Redesigning an antibody against xanthine phosphoribosyltransferase

The target is xanthine phosphoribosyltransferase: MYDKNFVSMDQMPVIVSDLVSDIDEAGISPKVIIAISKGGLIPATMISYYYDCPIVTYDPVEDCFSTNNDISSECIIVDDVIDTGNTVNSVISLLEDEFFFTKEDISRIRVASIFATRNNTIVDFYHDEISYHDSVSFEFKQFI

The starting antibody Fv, numbered sequentially along each chain, is: VH: QITLKESGPTLVKPTQTLTLTCTFSGFSLSTPGISVSWIRQPPGKALEWLASIVSENNILYNPSLKSRLTVTKDTSKNQVVLTMTNMDPVDTATYYCARGEKYIFDYWGQGTLVTVSS VL: DIQMTQSPSSLSTSVGDRVTITCRASQDISKWVAWYQQKPGKAPKLLIYDATTLQSGVASRFSGSGSGTDFTFTISSLQPEDVATYFCQQYWSRPLTFGQGTKLEIK

Predicted complex (target, then binder):
Amino acid sequence: MYDKNFVSMDQMPVIVSDLVSDIDEAGISPKVIIAISKGGLIPATMISYYYDCPIVTYDPVEDCFSTNNDISSECIIVDDVIDTGNTVNSVISLLEDEFFFTKEDISRIRVASIFATRNNTIVDFYHDEISYHDSVSFEFKQFI
Amino acid sequence: QITLKESGPTLVKPTQTLTLTCTFSGFSLSTPGISVSWIRQPPGKALEWLASIVSENNILYNPSLKSRLTVTKDTSKNQVVLTMTNMDPVDTATYYCARGEKYIFDYWGQGTLVTVSS
Amino acid sequence: DIQMTQSPSSLSTSVGDRVTITCRASQDISKWVAWYQQKPGKAPKLLIYDATTLQSGVASRFSGSGSGTDFTFTISSLQPEDVATYFCQQYWSRPLTFGQGTKLEIK
């Protein structure tokens, strides 16, 4: 059951345009977009086209990247909704443990989403905040 | 019990290639976040990080020495091998291998002094 | 490359005294500092990491503090077995770099 936080496909270009505007204002120029599968794929793909940079997919079930090529600390991790940040933390742990990112490397990582919970501290760029009892739905997830 | 031990020549002539082997036990390089590193200490001077091998296949080198260093491994023998080309008297040092959790070195070998001299 | 500068270079003090050694980083490195003890002819031993966290099995008389660029290592009450050289190490970025050491002696 979906509620007041519905995102249509028509809204996605506007939302992503606002996100990349905020990223640009922060002086961030990513070398790769890391998309958290599957919810992050659509916004991440749009962001990767804007920056003309590679996209790498993170699979939270297999805890792996689609490729180890193009991985860089100058990256933006993208998901549709970030609540606890547990999946983002799993990505960061994988980068630290398998790619041996330094503390400096981790400090360069940025996190973007369409929605973030009000108390979330891990998201650097988001379209809107939600509370813990808000529901969010995306038209791109609702195909029968 | 975790142990590391360095082995190889103690005397090398200038321009020669140094090969050192670290034989370790009590842990696996396949464990995420575990590294084996080569670190040297010239007599009376600060420690210098040379290279690390992490998580089986990631090898990281000190950029100032990268063109001279090669690290290889044999996980079936619990060995990490350092090769350093074009040795010079300034490379005289005690060479350590160390285990780390990432970049913090909690177990060290006893070290081997390598003298570079004509 | 991040330079780690230790002070003092040597120190002579009495058993039971409080010992303070400082380490300054050439840039902000947050809390990513480790401290090592090295006795003559021996490999370094890790004492403290993340600026303040004691390594397992290390005596409680050792402590560390600081963040950013300035870090302090303290021995609350010097023991005879603490005669050694002490180093800081940064692990904010590669290459990993070490301080030049502080040689600690007993009067």
């Amino acid at each position: 059951m979906y509620d007041k936080n519905f995102v249509s496909m028509d809204q996605m270009p506007v939302i992503v345009s606002d996100l990349v505007s905020d990223i640009d204002e922060a002086g961030i120029s990513p070398k790769v977009i890391i998309a958290i599968s599957k919810g992050g794929l659509i916004p991440a793909t749009m962001i990767s086209y804007y920056y003309d940079c590679p996209i790498v997919t993170y699979d939270p079930v297999e805890d792996c990247f689609s490729t180890n090529n193009d991985i860089s600390s100058e990256c933006i991790i993208v998901d549709d909704v970030i609540d606890t940040g547990n999946t983002v933390n799993s990505v960061i742990s994988l980068l630290e443990d398998e790619f041996f990112f330094t503390k400096e490397d981790i400090s360069r990582i940025r996190v973007a989403s369409i929605f973030a919970t009000r108390n979330n501290t891990i998201v650097d760029f988001y379209h809107d905040e939600i509370s813990y009892h808000d529901s969010v739905s995306f038209e791109f997830k609702q195909f029968i | 019990q975790i142990t590391l031990k360095e082995s190889g020549p103690t005397l090398v002539k200038p321009t020669q290639t140094l090969t050192l082997t670290c034989t370790f036990s009590g842990f696996s390089l396949s464990t995420p976040g575990i590294s084996v590193s080569w670190i040297r200490q010239p007599p009376g001077k600060a420690l210098e990080w040379l290279a690390s091998i992490v998580s089986e296949n990631n090898i990281l080198y000190n950029p100032s020495l990268k063109s001279r260093l090669t690290v290889t491994k044999d996980t079936s023998k619990n060995q990490v091998v350092l090769t350093m080309t074009n040795m010079d008297p300034v490379d005289t040092a005690t060479y350590y291998c160390a285990r780390g959790e990432k970049y913090i070195f909690d177990y060290w070998g006893q070290g081997t002094l390598v003298t570079v001299s004509s | 490359d991040i330079q780690m500068t230790q002070s003092p270079s040597s120190l002579s003090t009495s058993v039971g005294d409080r010992v303070t050694i400082t380490c300054r980083a050439s840039q902000d490195i947050s809390k990513w500092v480790a401290w090592y003890q090295q006795k003559p002819g021996k490999a370094p031993k890790l004492l403290i990491y993340d600026a303040t966290t004691l390594q397992s099995g290390v005596a409680s008389r050792f402590s560390g503090s600081g963040s950013g660029t300035d870090f302090t290592f303290t021995i609350s009450s010097l023991q005879p077995e603490d005669v050694a050289t002490y180093f800081c190490q940064q692990y904010w970025s590669r290459p990993l770099t070490f301080g030049q050491g502080t040689k600690l002696e007993i009067k």

Every structure and every effect on binding described here comes from computation rather than experiment.

The first design carries heavy-chain P32R+E56N. Pro32 rests against target Asp97, and Glu56 makes no lasting contact. The variant's affinity probably rises above that of the start. Arg32 forms salt bridges with target Asp63 and Asp97 and a hydrogen bond to target Ser93, while Asn56 bonds to the backbone of target Glu98. Adding a positive charge and removing a negative one may both suit this acidic patch. This design becomes the reference, the basis for further replacements and comparisons.

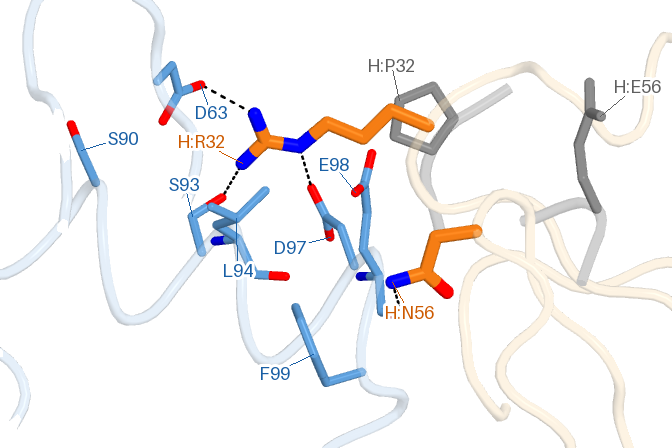
Heavy-chain P32R+E56N, with old side chains gray, new ones orange, and target residues, including Asp63, Asp97 and Glu98, blue. These views use one predicted model apiece and draw its polar contacts as dashes; the text counts only contacts that most of the models share.

Next, heavy-chain K102R + light-chain S93Y replaces a lysine paired with target Asp97 and a serine touching target Glu104. The predicted verdict is a large loss. Arg102 pairs with target Glu96 and Asp97, and Tyr93 still touches Glu104, but light-chain Trp92 loses its backbone hydrogen bond to target Lys103. The bulkier residues may shift the loops, though the contacts hardly explain so large a drop.

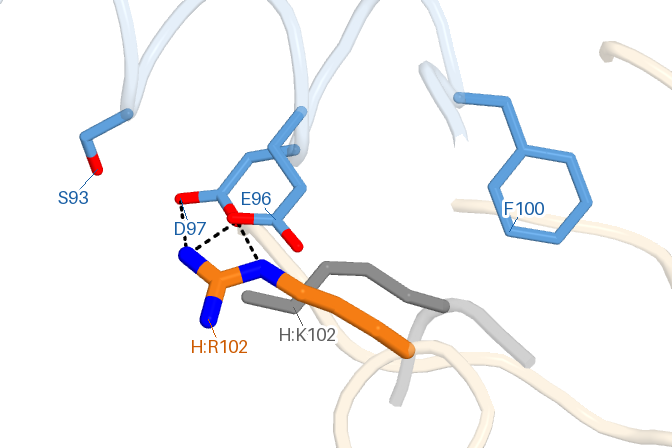
Heavy-chain K102R beside target Glu96, Asp97 and Phe100.

In heavy-chain N56Y + light-chain W92N, the outgoing asparagine bonds to target Glu98, and the tryptophan lies against target Lys103, Glu104 and Ser107. If we introduce this pair, we expect looser binding. Tyr56 finds no steady partner, and Asn92 keeps the backbone hydrogen bonds without the ring's packing. Either loss could outweigh a new bond from light-chain Ser93 to target Glu104.

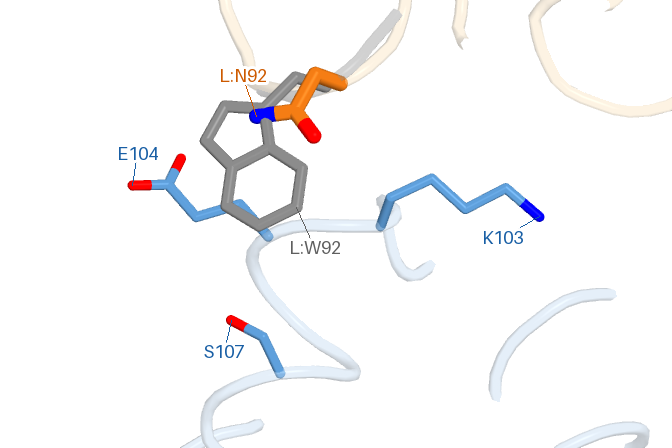
Light-chain W92N beside target Lys103, Glu104 and Ser107.

Heavy-chain R32P+Y103F removes the arginine from the acidic patch and the hydroxyl from a tyrosine bonded to the backbone of target Phe100. Adding these replacements should make binding weaker. Pro32 touches target Asp97 and Glu98 without charge pairing, and Phe103 stays against Phe100 without the hydrogen bond. The missing polar contacts are the likely cause.

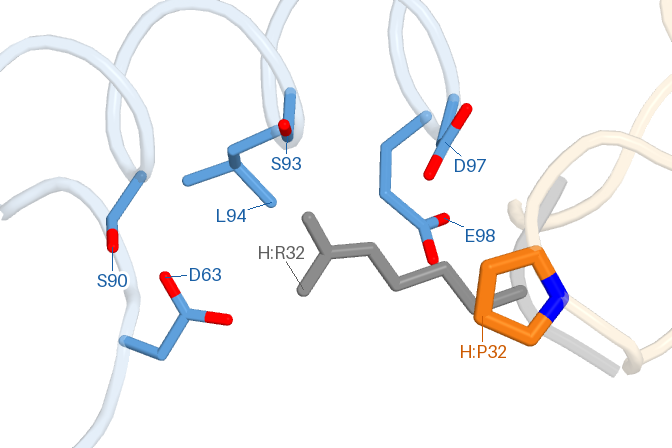
Heavy-chain R32P near target Asp63, Asp97 and Glu98.

Heavy-chain Y103N + light-chain W32E replaces the same tyrosine, which lies against target Phe100 and Thr102, and a tryptophan touching target Lys103. In essence, predicted binding barely moves. Asn103 only grazes the target, while Glu32 still meets Lys103. The heavy-chain Lys102 salt bridge disappears, as does the bond from light-chain Trp92 to Lys103. Attraction between the new glutamate and that target lysine may offset these losses.

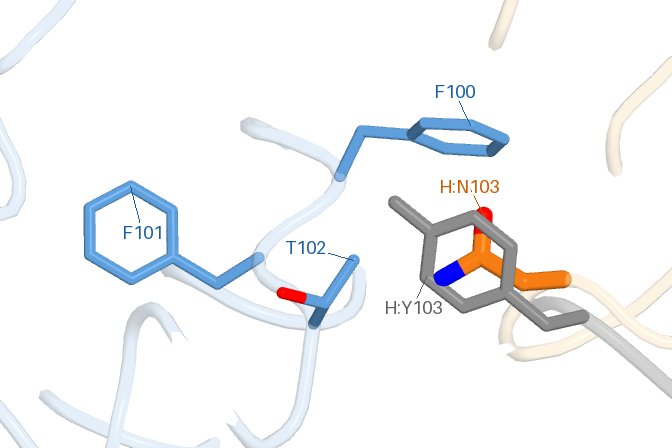
Heavy-chain Y103N beside target Phe100, Phe101 and Thr102.

Heavy-chain R32Y + light-chain W32S changes the arginine paired with target Asp63 and Asp97 and the tryptophan against target Lys103. Affinity probably sinks far below the reference. Tyr32 touches target Asp97 and Glu98 but cannot form salt bridges. Ser32 scarcely reaches Lys103, which also loses its bond to light-chain Trp92. Both chains appear to give up useful contacts.

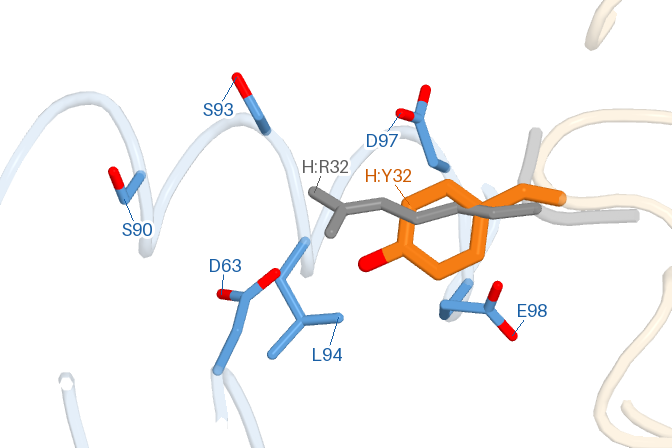
Heavy-chain R32Y near target Asp63, Asp97 and Glu98.

Heavy-chain R32Y+G33A+S55K+N56Q alters that arginine, the asparagine bonded to target Glu98, and Gly33 and Ser55, which brush target Asp97 and Glu98 respectively. The computed verdict is a large loss. Tyr32 hydrogen-bonds to Asp97, Ala33 touches it, and Lys55 lies against Glu98, but Gln56 makes little contact. The new contacts seem a poor exchange for the arginine's salt bridges and the asparagine's hydrogen bond.

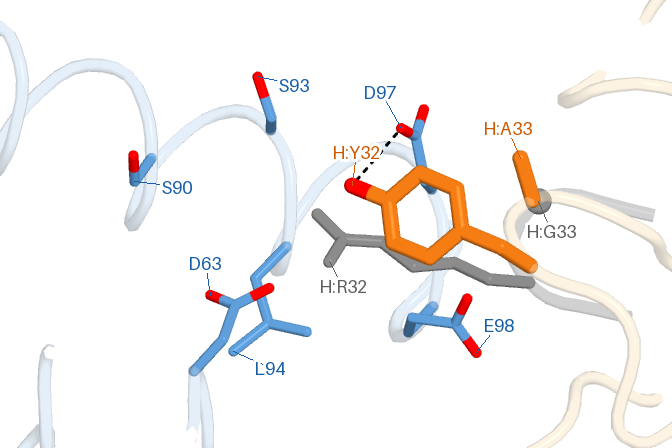
Heavy-chain R32Y+G33A near target Asp63, Asp97 and Glu98.

Heavy-chain N58Y + light-chain W92R replaces another asparagine bonded to the backbone of target Glu98, along with the tryptophan covering target Lys103 and Glu104. If we make these replacements, we expect looser binding. Tyr58 trades its hydrogen bond for contact with target Phe99. Arg92 holds Glu104 but loses target Lys103 and Ser107. Although light-chain Ser93 gains a bond to Glu104, it apparently cannot compensate.

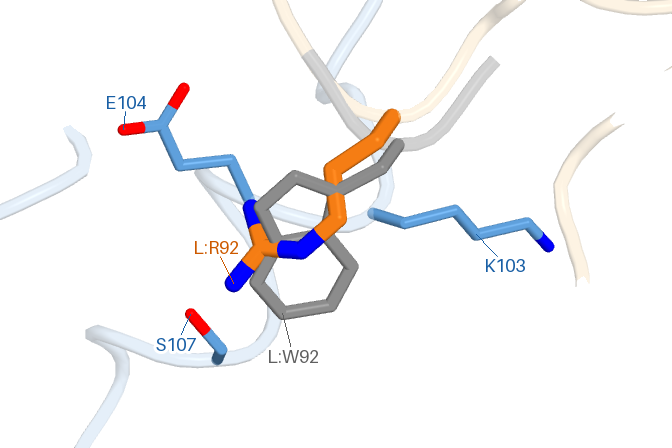
Light-chain W92R beside target Lys103, Glu104 and Ser107.

Heavy-chain R32K+K102V changes the basic residues that pair with target Asp97. Adding it to the reference should make binding much weaker. Lys32 keeps a salt bridge to target Asp63 and Val102 touches target Glu96, but neither engages Asp97. Lysine probably cannot span the patch as arginine's broad guanidinium group does, and valine has no charge to offer.

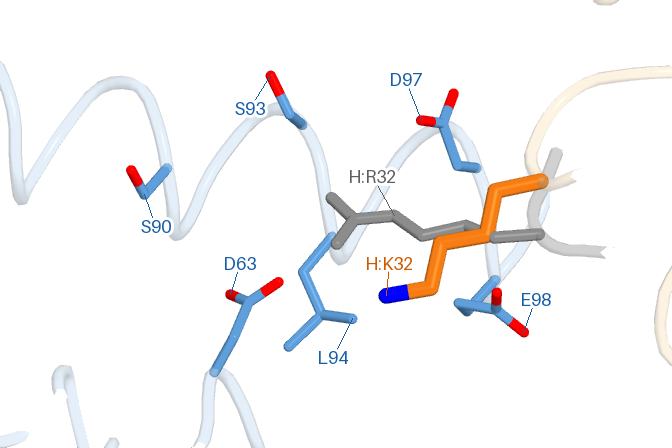
Heavy-chain R32K near target Asp63, Asp97 and Glu98.

Heavy-chain S35G+Y103N shrinks residues that both lie against target Phe100. In essence, the pair pushes predicted binding upward. Gly35 scarcely contacts Phe100, Asn103 now hydrogen-bonds to its backbone, and heavy-chain Lys102 loses its salt bridge. Asn103 lacks this hydrogen bond in the earlier design that retains Ser35, so glycine may give Phe100 room to settle. Both replacements enter the reference.

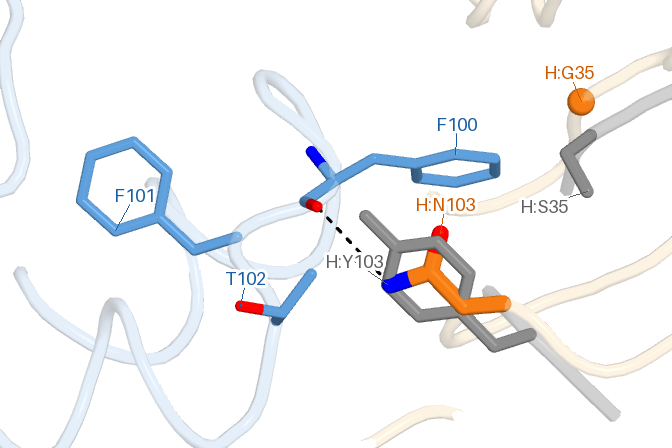
Heavy-chain S35G+Y103N beside target Phe100, Phe101 and Thr102.

The next design combines heavy-chain V54L+G100A with light-chain S30D+W32E. Val54 touches target Glu98 and Phe100, Gly100 grazes Phe100, Ser30 has no steady partner, and Trp32 meets target Lys103. Affinity probably rises above the reference. Leu54 lies against target Phe99 and Phe100, and Ala100 against Phe100. Glu32 keeps the Lys103 contact, while Asp30 remains free. Heavy-chain Arg32 shifts to pair with Glu98, and heavy-chain Asn58 bonds to the backbone of target Asn68. Snugger hydrophobic packing is a plausible cause, though no replacement is tested alone. All four are carried forward.

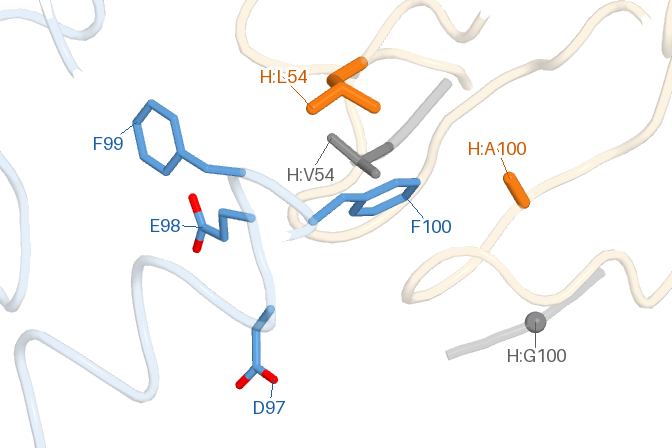
Heavy-chain V54L+G100A beside target Glu98, Phe99 and Phe100.

Heavy-chain L54R + light-chain W92S replaces the leucine against those phenylalanines and the tryptophan against target Lys103 and Glu104. The predicted verdict is a large loss. Arg54 bonds to the backbone of target Asp97 but leaves Phe99, and heavy-chain Ala100 loses Phe100. Ser92 retains only backbone bonds. Poorer nonpolar packing on both chains is the likely reason.

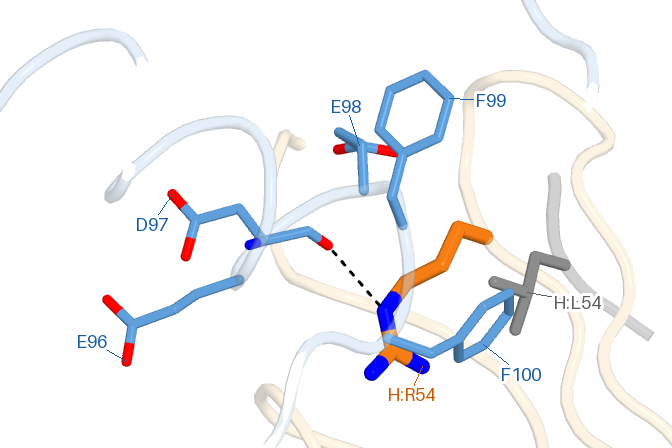
Heavy-chain L54R near target Asp97, Phe99 and Phe100.

Heavy-chain G33L+I34L+N58Q comes with light-chain R94K. Gly33 and Ile34 only brush the target, Asn58 contacts target Asn68 and Phe99, and Arg94 bonds to the backbone of target Phe100 and pairs with target Asp105. If we introduce this set, we expect looser binding. Gln58 and Lys94 preserve their predecessors' contacts, Leu34 stays marginal, and Leu33 settles against target Asp97 and Glu98. These contacts do not explain the decline.

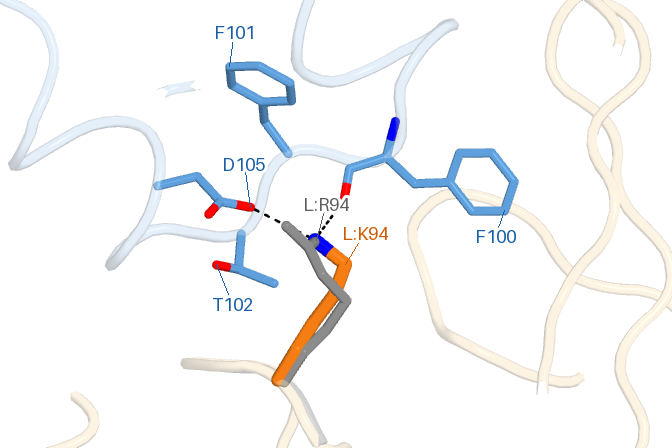
Light-chain R94K beside target Phe100, Thr102 and Asp105.

Light-chain S93M+R94S changes the serine touching target Glu104 and the arginine linking target Phe100, Thr102 and Asp105. Adding this pair should make binding weaker. Met93 still touches Glu104, but Ser94 only grazes Thr102. The likely cost is the arginine's hydrogen bond and salt bridge, which the short, neutral serine does not replace.

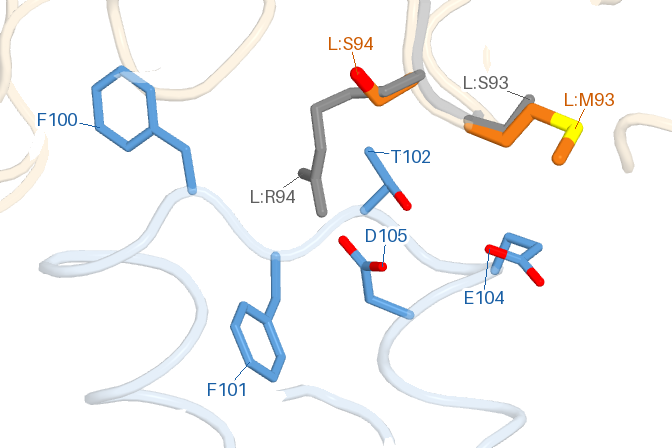
Light-chain S93M+R94S near target Phe100, Glu104 and Asp105.

The best design therefore carries heavy-chain P32R+S35G+V54L+E56N+G100A+Y103N and light-chain S30D+W32E. Its interface is modelled with confidence, and it is predicted to bind far better than the start.

Its sequence is: VH: QITLKESGPTLVKPTQTLTLTCTFSGFSLSTRGIGVSWIRQPPGKALEWLASILSNNNILYNPSLKSRLTVTKDTSKNQVVLTMTNMDPVDTATYYCARAEKNIFDYWGQGTLVTVSS VL: DIQMTQSPSSLSTSVGDRVTITCRASQDIDKEVAWYQQKPGKAPKLLIYDATTLQSGVASRFSGSGSGTDFTFTISSLQPEDVATYFCQQYWSRPLTFGQGTKLEIK

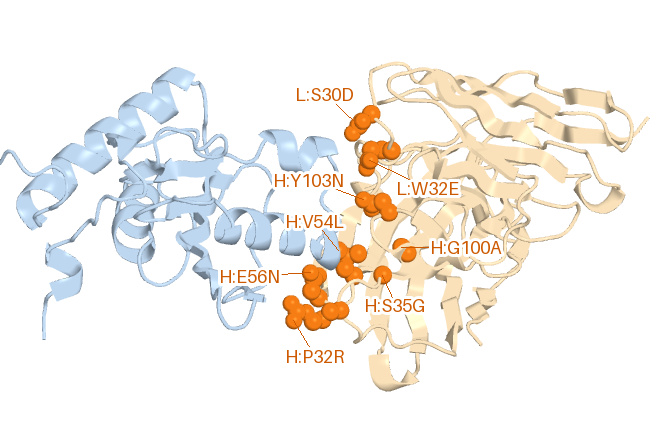
The final complex, with the target pale blue, the binder pale orange, and side chains that differ from the start as orange spheres.

Against this target, the predictions favor a close, largely nonpolar fit around its Phe99 and Phe100. Heavy-chain Leu54, Leu60 and Ala100 supply it, with glycine at position 35, while asparagines at heavy-chain positions 56, 58 and 103 bond to the target's backbone. For the acidic patch of target Asp63, Asp97 and Glu98, they favor heavy-chain Arg32 and Lys102. On the light chain, they favor the large ring of Trp92 against target Lys103 and Glu104 and the long, basic Arg94 reaching target Asp105, and they accept glutamate at position 32.

Because the replacements come in groups, their individual effects remain inferences. Still, the predictions argue against giving up heavy-chain Arg32 or light-chain Trp92, enlarging heavy-chain Asn56 or Asn58, and placing a charge at heavy-chain position 54. Even exchanges between lysine and arginine appear only in designs predicted to bind more weakly, so keeping a charge is no guarantee of keeping the fit.